# Mutating a nanobody against a Jiangella FCD domain-containing protein

Target, an FCD domain-containing protein from Jiangella: MSTPDALPHPLGTLFADILAARAERRRQAAQKVFDPGAQGAALRESLRALEAYAEALERRRWPVPRQIQQDIRLHRALCQVLRH

Starting nanobody (numbered sequentially, not by an antibody scheme): QVQLVESGGGLVQTGDSLRLSCAASGRIENVFILGWFRQAPGKERELVAAIIAYNGRTYYADFAKGRFTISRDNAKNMLYLRMSSLKPEDTAVYYCAAIQLGSPVSLSGLIVYWGQGTQVTVSS

In silico complex, binder last:
Amino acid sequence: MSTPDALPHPLGTLFADILAARAERRRQAAQKVFDPGAQGAALRESLRALEAYAEALERRRWPVPRQIQQDIRLHRALCQVLRH
Amino acid sequence: QVQLVESGGGLVQTGDSLRLSCAASGRIENVFILGWFRQAPGKERELVAAIIAYNGRTYYADFAKGRFTISRDNAKNMLYLRMSSLKPEDTAVYYCAAIQLGSPVSLSGLIVYWGQGTQVTVSS
């Protein structure tokens, strides 16, 4: 197994990616012109970040927080909507 | 900032049809997706159908295809779900939802405005 010291703060980095994806969606929502393509891409990026965080928790055999589970489920549904 | 009120639920029999209505009010200009979700007891809330606000494209979950129709009246700010050929497994609380992207107030960057829900019960 990998050592915890070889990957300091890996969960913290993955959580920061969730926050970064949120910040980008906030910046795009503040634009005068709505860009549905950029919003869809940001949604997909948020999903990737949430899934990576949940996978890291699962690999450590830690429970995935209920809010994260619900967010992933919602993002997956919305990404399916956008695929069509 | 968005208020949603569902109506039209009730007790019906297998094979019946039912139309759910959702009145939307407030600041709806930033809504990306309007949709219907449902939650049966002991189960997770799941997407039933959705409309993409800017182009009107619709999406249906597999269990809804061919039986349910989502539609929208922009002039009245109404969202509808017509359900036909209802089955006991369709029994659930149905929620209208308005989804904004890019919100600064939630961890995921989404805001979902939910209605209070309307009960649909389908007896055999």

All structures and binding effects described here are computed predictions rather than measurements.

## Ser103 to Gly

Does mutating Ser103 to Gly in CDR3 give better affinity than the incumbent, the best design so far and at this point the starting nanobody?

Prediction: No, about equal affinity. Ser103 only grazes the target's Arg22, and glycine grazes its Arg26 instead. The binder's Ile33 picks up contact with target Val81, but the serine side chain seems to have little to contribute. Ser103 stays.

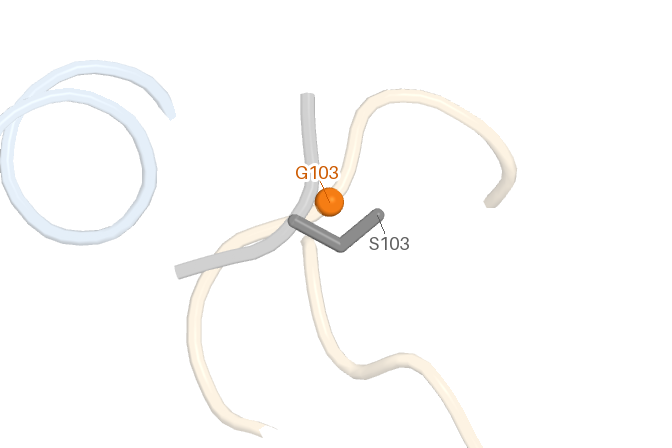
Ser103 to Gly, with no target residue near enough to draw; close-ups show the old side chain in gray, the new one in orange and target residues in blue. These views use one predicted model apiece and draw its polar contacts as dashes; some don't hold up in repeat predictions, and the text doesn't count them.

## Ile52 to Leu

What happens to binding in the CDR2 mutant Ile52 to Leu?

Prediction: It likely stays put. Both side chains rest against the target's Val81 and Leu82. This hydrophobic patch apparently accepts either branching pattern, and the incumbent keeps Ile52.

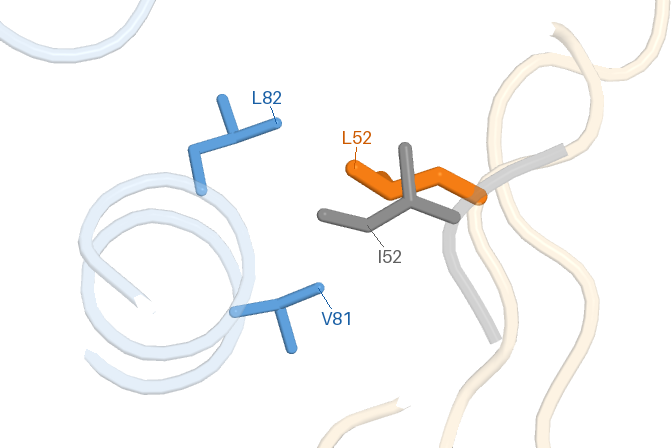
Ile52 to Leu beside target Val81 and Leu82.

## Ile99 to Leu

Can you say whether mutating Ile99 to Leu in CDR3 raises binding?

Prediction: It doesn't; it lowers it. Ile99 lies against the target's Leu78, while the mutant cannot be placed reliably on the target. Leucine is similarly hydrophobic but branches farther from the backbone, so shape may matter here, either for meeting Leu78 or for supporting the loop. Ile99 stays.

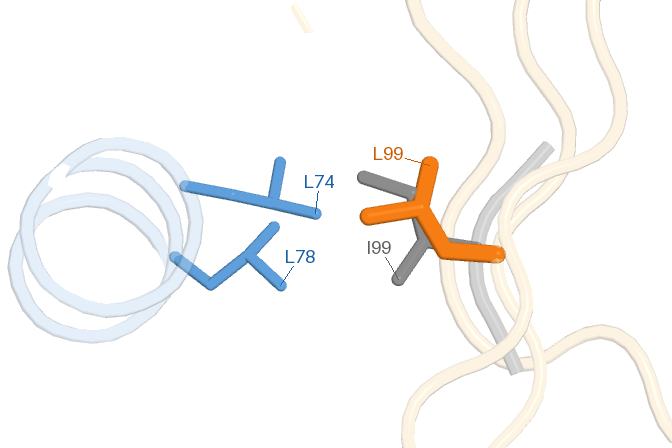
Ile99 to Leu near target Leu74 and Leu78.

## Ala50 to Val

Does mutating Ala50 to Val in CDR2 improve on the incumbent's affinity?

Prediction: No, poorer affinity. Alanine's methyl group already touches the target's Val81, and with valine the model finds no dependable binding arrangement. A plausible reason is that the space is too tight for a branched side chain. Ala50 is retained.

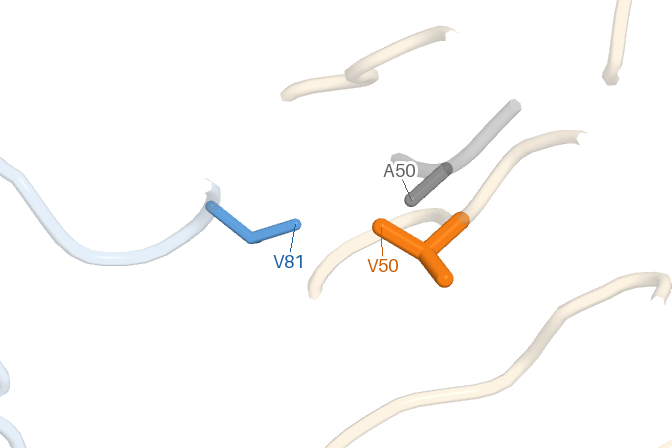
Ala50 to Val beside target Val81.

## Leu107 to Met

What happens to binding when Leu107 in CDR3 is mutated to Met?

Prediction: It likely holds level. Leucine meets the target's Phe15 and Ile68, whereas methionine merely brushes its Arg22. The binder also loses Arg57's hydrogen bond to the backbone of target His84 and Pro104's contact with target Arg26. The contacts do not explain why these losses cost so little. Leu107 stays.

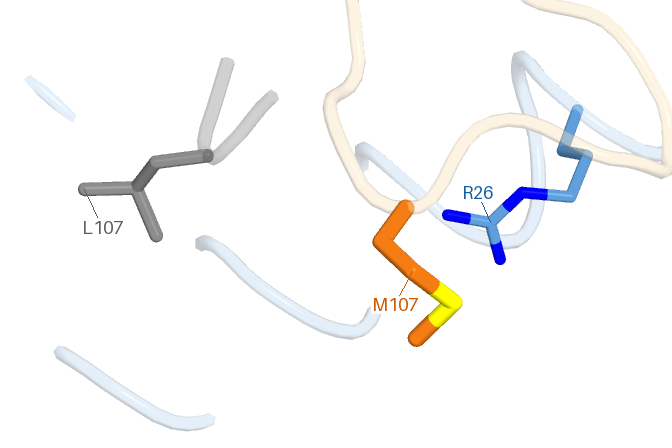
Leu107 to Met with target Arg26, the old binder superimposed on the new pose.

## Phe32 to Leu

Would you say that mutating Phe32 to Leu in CDR1 raises binding?

Prediction: It doesn't; binding is flat. Leucine keeps phenylalanine's contacts with the target's Phe34 and Leu82, which suggests that touching them does not require a ring. Elsewhere, binder Ile33 gains target Val81 and Leu82, while binder Leu107 loses target Phe15. The incumbent keeps Phe32.

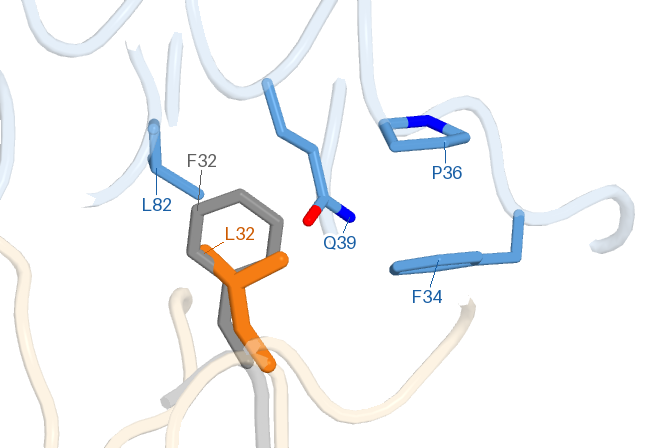
Phe32 to Leu among target Phe34, Pro36, Gln39 and Leu82.

## Glu29 to Asp

Does mutating Glu29 to Asp in CDR1 give better affinity than the incumbent has?

Prediction: No, much the same affinity. Neither residue makes lasting contact with the target, so shortening the side chain while keeping its charge probably goes unnoticed at the interface. Glu29 stays.

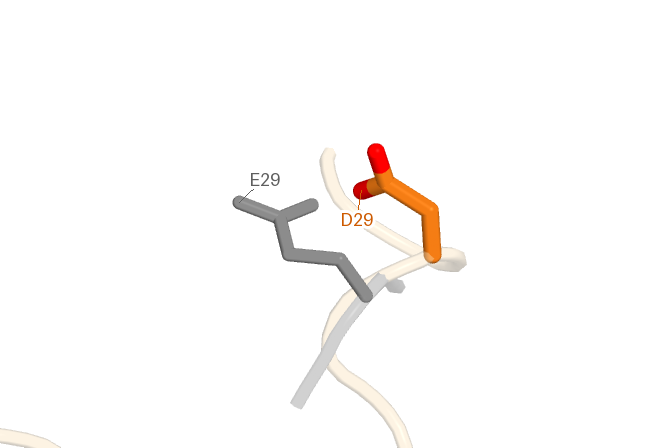
Glu29 to Asp, with no target residue close enough to appear.

## Tyr59 to Glu

What happens to binding in the CDR2 mutant Tyr59 to Glu?

Prediction: It likely goes down. Tyrosine hydrogen-bonds to the target's Gln80 and lies across its Gln80, Val81 and His84. The mutant's position on the target is uncertain. Glutamate can accept hydrogen bonds, but it probably cannot replace the broad ring, and its charge would be costly to bury beside a valine. Tyr59 is kept.

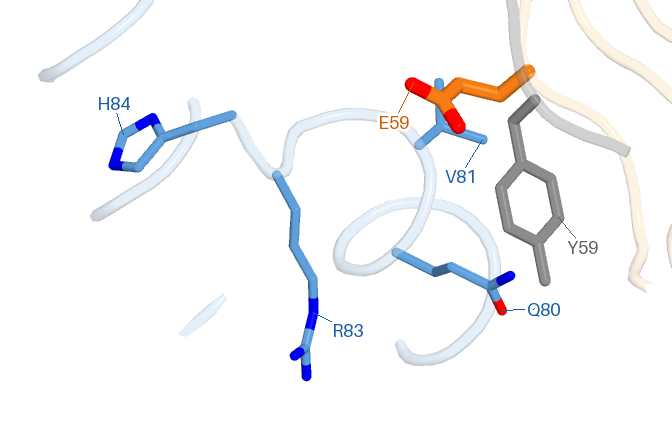
Tyr59 to Glu near target Gln80, Val81, Arg83 and His84.

## Ser108 to Thr

Can you say whether mutating Ser108 to Thr in CDR3 raises binding?

Prediction: It does. Serine touches the target's Asp71 and hydrogen-bonds through its own backbone to target Arg25. Threonine keeps both interactions and also reaches target Leu50 and His75. Its extra methyl group plausibly fills spare room between the target's helices without sacrificing the hydroxyl.

Other contacts shift too. The backbones of binder Ser103 and Pro104 now hydrogen-bond to target Arg26, though Pro104 no longer nestles against it. Binder Ile33 gains target Val81, and binder Leu110 loses target Arg25. The Thr108 mutant becomes the incumbent.

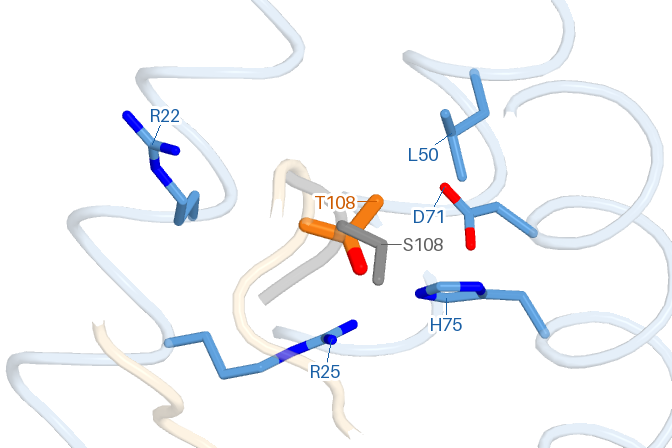
Ser108 to Thr among target Arg22, Arg25, Leu50, Asp71 and His75.

## Val105 to Ser

Does mutating Val105 to Ser in CDR3 give better affinity than the new incumbent has?

Prediction: No, about equal affinity. Either residue only skims the target's Arg26, so valine's hydrophobic surface probably does little for the interface. Binder Ser103 loses its backbone hydrogen bond to that arginine at no evident cost. Val105 stays.

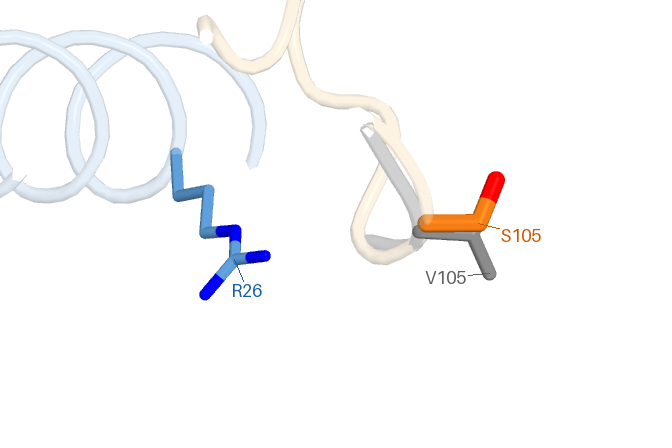
Val105 to Ser near target Arg26.

## Gln100 to Asp

What happens to binding when Gln100 in CDR3 is mutated to Asp?

Prediction: It likely drops sharply. Neither residue holds a steady contact with the target, yet the loop suffers farther along. Binder Ser103 and Pro104 lose their backbone hydrogen bonds to target Arg26, and binder Leu107 loses contact with target Ile18. The effect looks indirect: a shorter, charged side chain may disturb the shape of CDR3. Gln100 is retained.

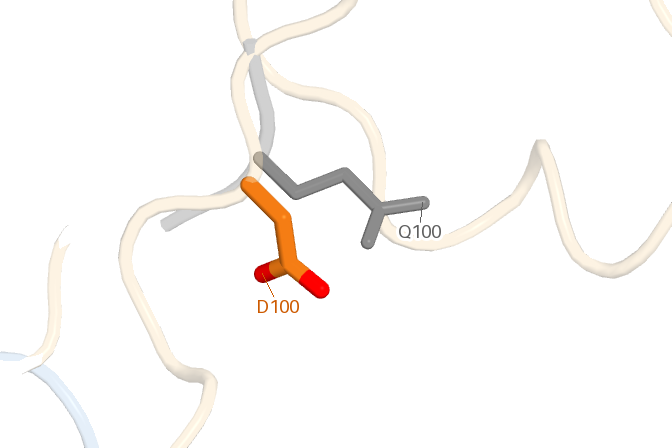
Gln100 to Asp, with no target residue within drawing range.

## Tyr54 to Gly

Would you say that mutating Tyr54 to Gly in CDR2 raises binding?

Prediction: It doesn't; binding is flat. Tyrosine leans on the target's Phe34 and Pro36, while glycine retains only a faint touch on Phe34. Since the whole ring can go with so little effect, these contacts may be peripheral. The incumbent keeps Tyr54.

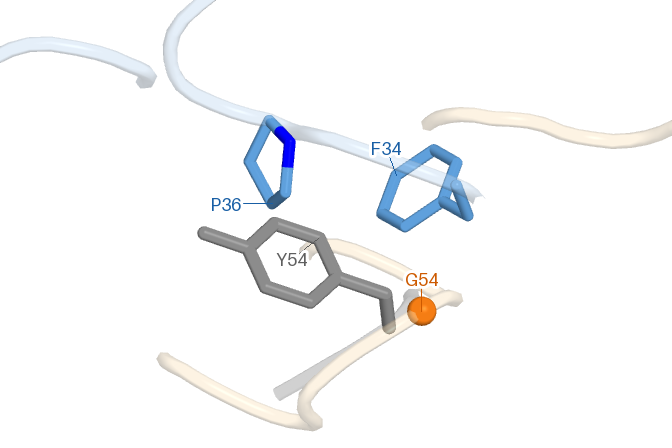
Tyr54 to Gly beside target Phe34 and Pro36.

## Leu101 to Phe

Does mutating Leu101 to Phe in CDR3 improve on the incumbent's affinity?

Prediction: No, similar affinity. Leucine sits against the target's Arg25 and Gln39, both polar residues whose carbon stems can suit a hydrophobic partner. Phenylalanine keeps these contacts and extends to target Leu43. There seems to be room for the ring but no clear reward for it, so Leu101 stays.

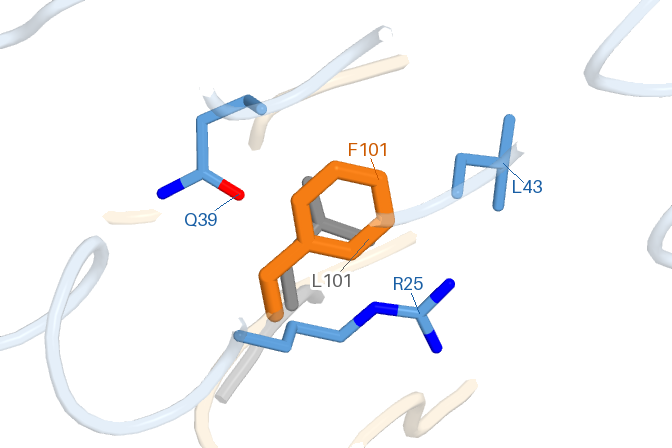
Leu101 to Phe among target Arg25, Gln39 and Leu43.

## Leu110 to Gln

What happens to binding in the CDR3 mutant Leu110 to Gln?

Prediction: It likely falls steeply. Leucine fits against Leu74, His75 and Leu78 along a target helix, and the mutant yields no trustworthy model of the complex. Glutamine is of similar size, but its amide would probably be stranded on this largely nonpolar surface with too few hydrogen-bond partners. Leu110 is kept.

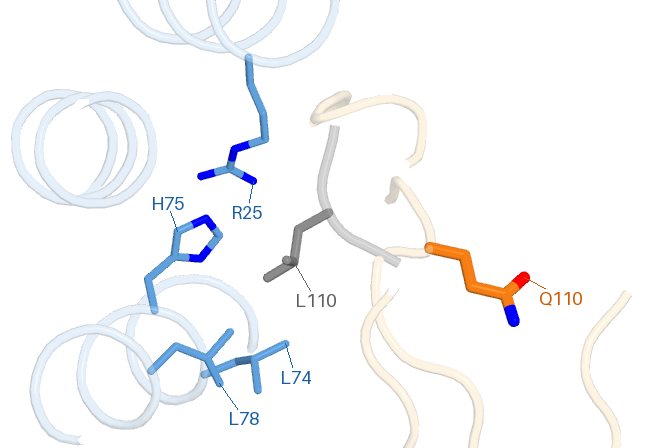
Leu110 to Gln with target Arg25, Leu74, His75 and Leu78, the mutant superimposed on the earlier design's pose.

## Ser103 to Lys

Can you say whether mutating Ser103 to Lys in CDR3 raises binding?

Prediction: It doesn't; binding is about level. The incumbent's Ser103 hydrogen-bonds through its backbone to the target's Arg26, which lysine only grazes. Together with the earlier glycine mutant, this suggests that the side chain here matters little, even with a positive charge near an arginine. Ser103 stays.

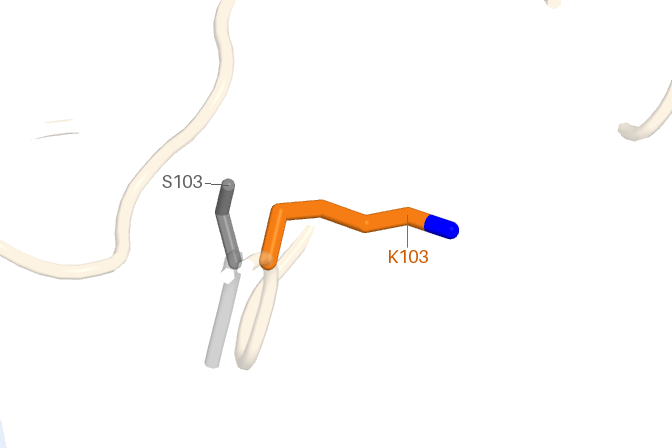
Ser103 to Lys, with no target residue near enough to be shown.

## Phe32 to Trp

Does mutating Phe32 to Trp in CDR1 give better affinity than the incumbent has?

Prediction: Yes, better affinity. Phenylalanine touches the target's Phe34 and Leu82. Tryptophan keeps Leu82 but trades Phe34 for target Gln39 and Leu43. Leucine at this position kept the original partners and tied, so the benefit plausibly comes from the larger indole reaching a neighboring helix.

The gain comes despite binder Ile33 losing target Val81, and binder Leu110 losing target Leu74 and Leu78 as it regains Arg25. The mutant, carrying Trp32 and Thr108, becomes the incumbent.

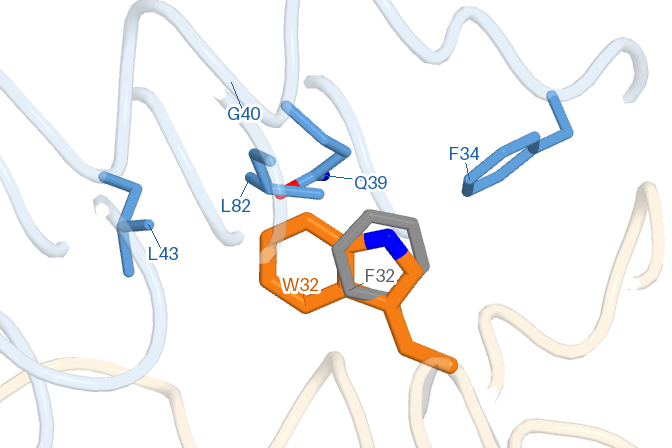
Phe32 to Trp among target Phe34, Gln39, Gly40, Leu43 and Leu82.

## Val105 to Ser, alongside Trp32

What happens to binding when Val105 is mutated to Ser with Trp32 now in place?

Prediction: It likely stays put. As before, valine and serine each make only glancing contact with the target's Arg26. The same result in both backgrounds supports reading this position as tolerant. Val105 remains.

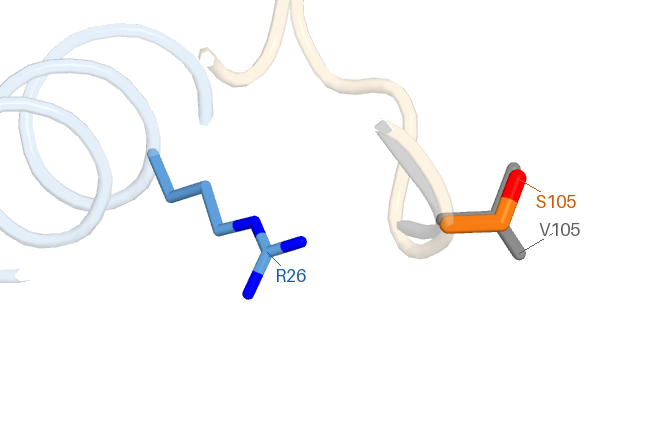
Val105 to Ser near target Arg26, in the Trp32 background.

## Glu29 to Ser

Would you say that mutating Glu29 to Ser in CDR1 raises binding?

Prediction: It doesn't; binding is flat. Serine, like glutamate and aspartate, forms no persistent contact with the target. The negative charge here appears dispensable, although the target is rich in arginine. Glu29 stays.

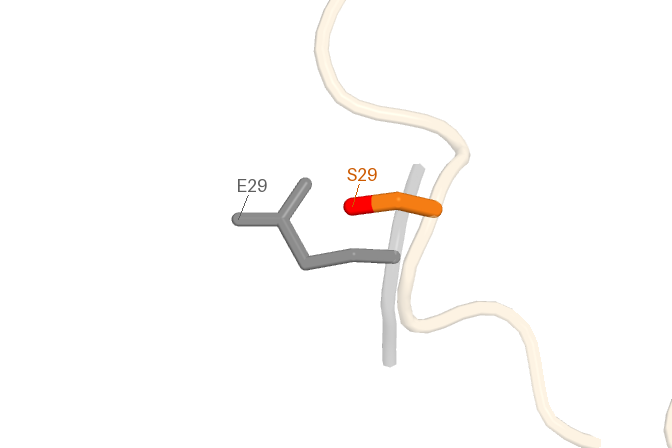
Glu29 to Ser, with no target residue close enough to draw.

## Leu101 to Ala

Does mutating Leu101 to Ala in CDR3 improve on the incumbent's affinity?

Prediction: No, far poorer affinity. In this incumbent leucine rests against the target's Gln39, while alanine only brushes its Ala29 and Gln39. Binder Pro104 loses its backbone hydrogen bond to target Arg26, and binder Val112 loses target Leu74. New contacts, from binder Ile33 to target Leu82 and from binder Phe37 and Leu110 to target Leu74, evidently do not compensate.

Given the earlier tie with phenylalanine, the position seems to need hydrophobic bulk, perhaps both to meet the target and to brace the loop. Leu101 is retained.

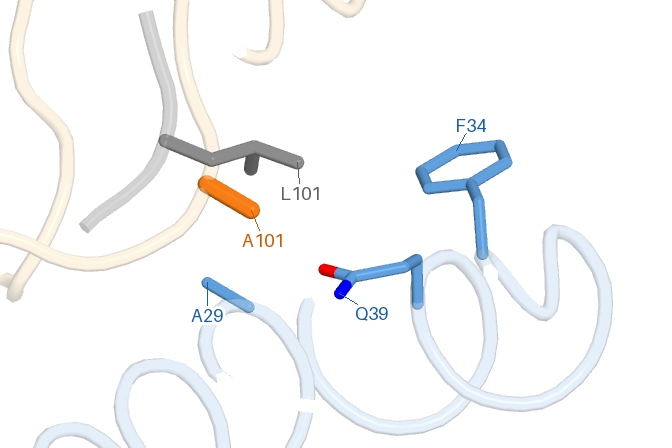
Leu101 to Ala near target Ala29, Phe34 and Gln39.

## The resulting design

The best design overall carries Ser108 to Thr and Phe32 to Trp. It is predicted to bind far better than the starting nanobody, with moderate confidence in the modelled interface.

Its sequence: QVQLVESGGGLVQTGDSLRLSCAASGRIENVWILGWFRQAPGKERELVAAIIAYNGRTYYADFAKGRFTISRDNAKNMLYLRMSSLKPEDTAVYYCAAIQLGSPVSLTGLIVYWGQGTQVTVSS

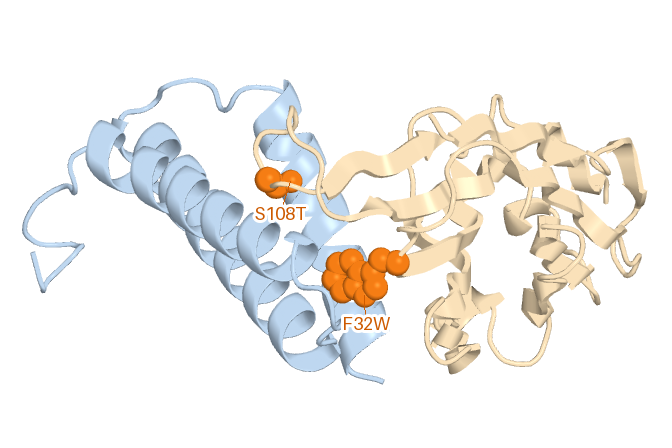
The whole final complex, with the target in pale blue, the binder in pale orange and the side chains that differ from the start as orange spheres.

## What this target wants from a binder

The predictions favor close, mostly hydrophobic contact along the target helix running from Asp71 to Leu82. On the binder, that means a small Ala50 against target Val81, a branched Ile or Leu at 52 against Val81 and Leu82, and Tyr59 offering a ring and a hydrogen bond to Gln80. Binder Ile99 suits target Leu78, and binder Leu110 supplies nonpolar bulk beside target Arg25 and His75.

Extra size is favored where it appears to fill available space: Trp32 reaching target Gln39 and Leu43, and Thr108 reaching target Leu50 and His75. Binder position 101 prefers a bulky hydrophobe, Leu or Phe, beside target Gln39. The CDR3 backbone hydrogen-bonds to the target's Arg22, Arg25 and Arg26, an arrangement that binder Gln100 may support indirectly.

Binder positions 29, 54, 103, 105 and 107 tolerate the mutations tried, with no predicted gain. The predictions argue against enlarging Ala50 to Val, swapping Ile99 for Leu, putting an acidic residue at 59 or 100, trimming Leu101 to Ala, and making Leu110 polar.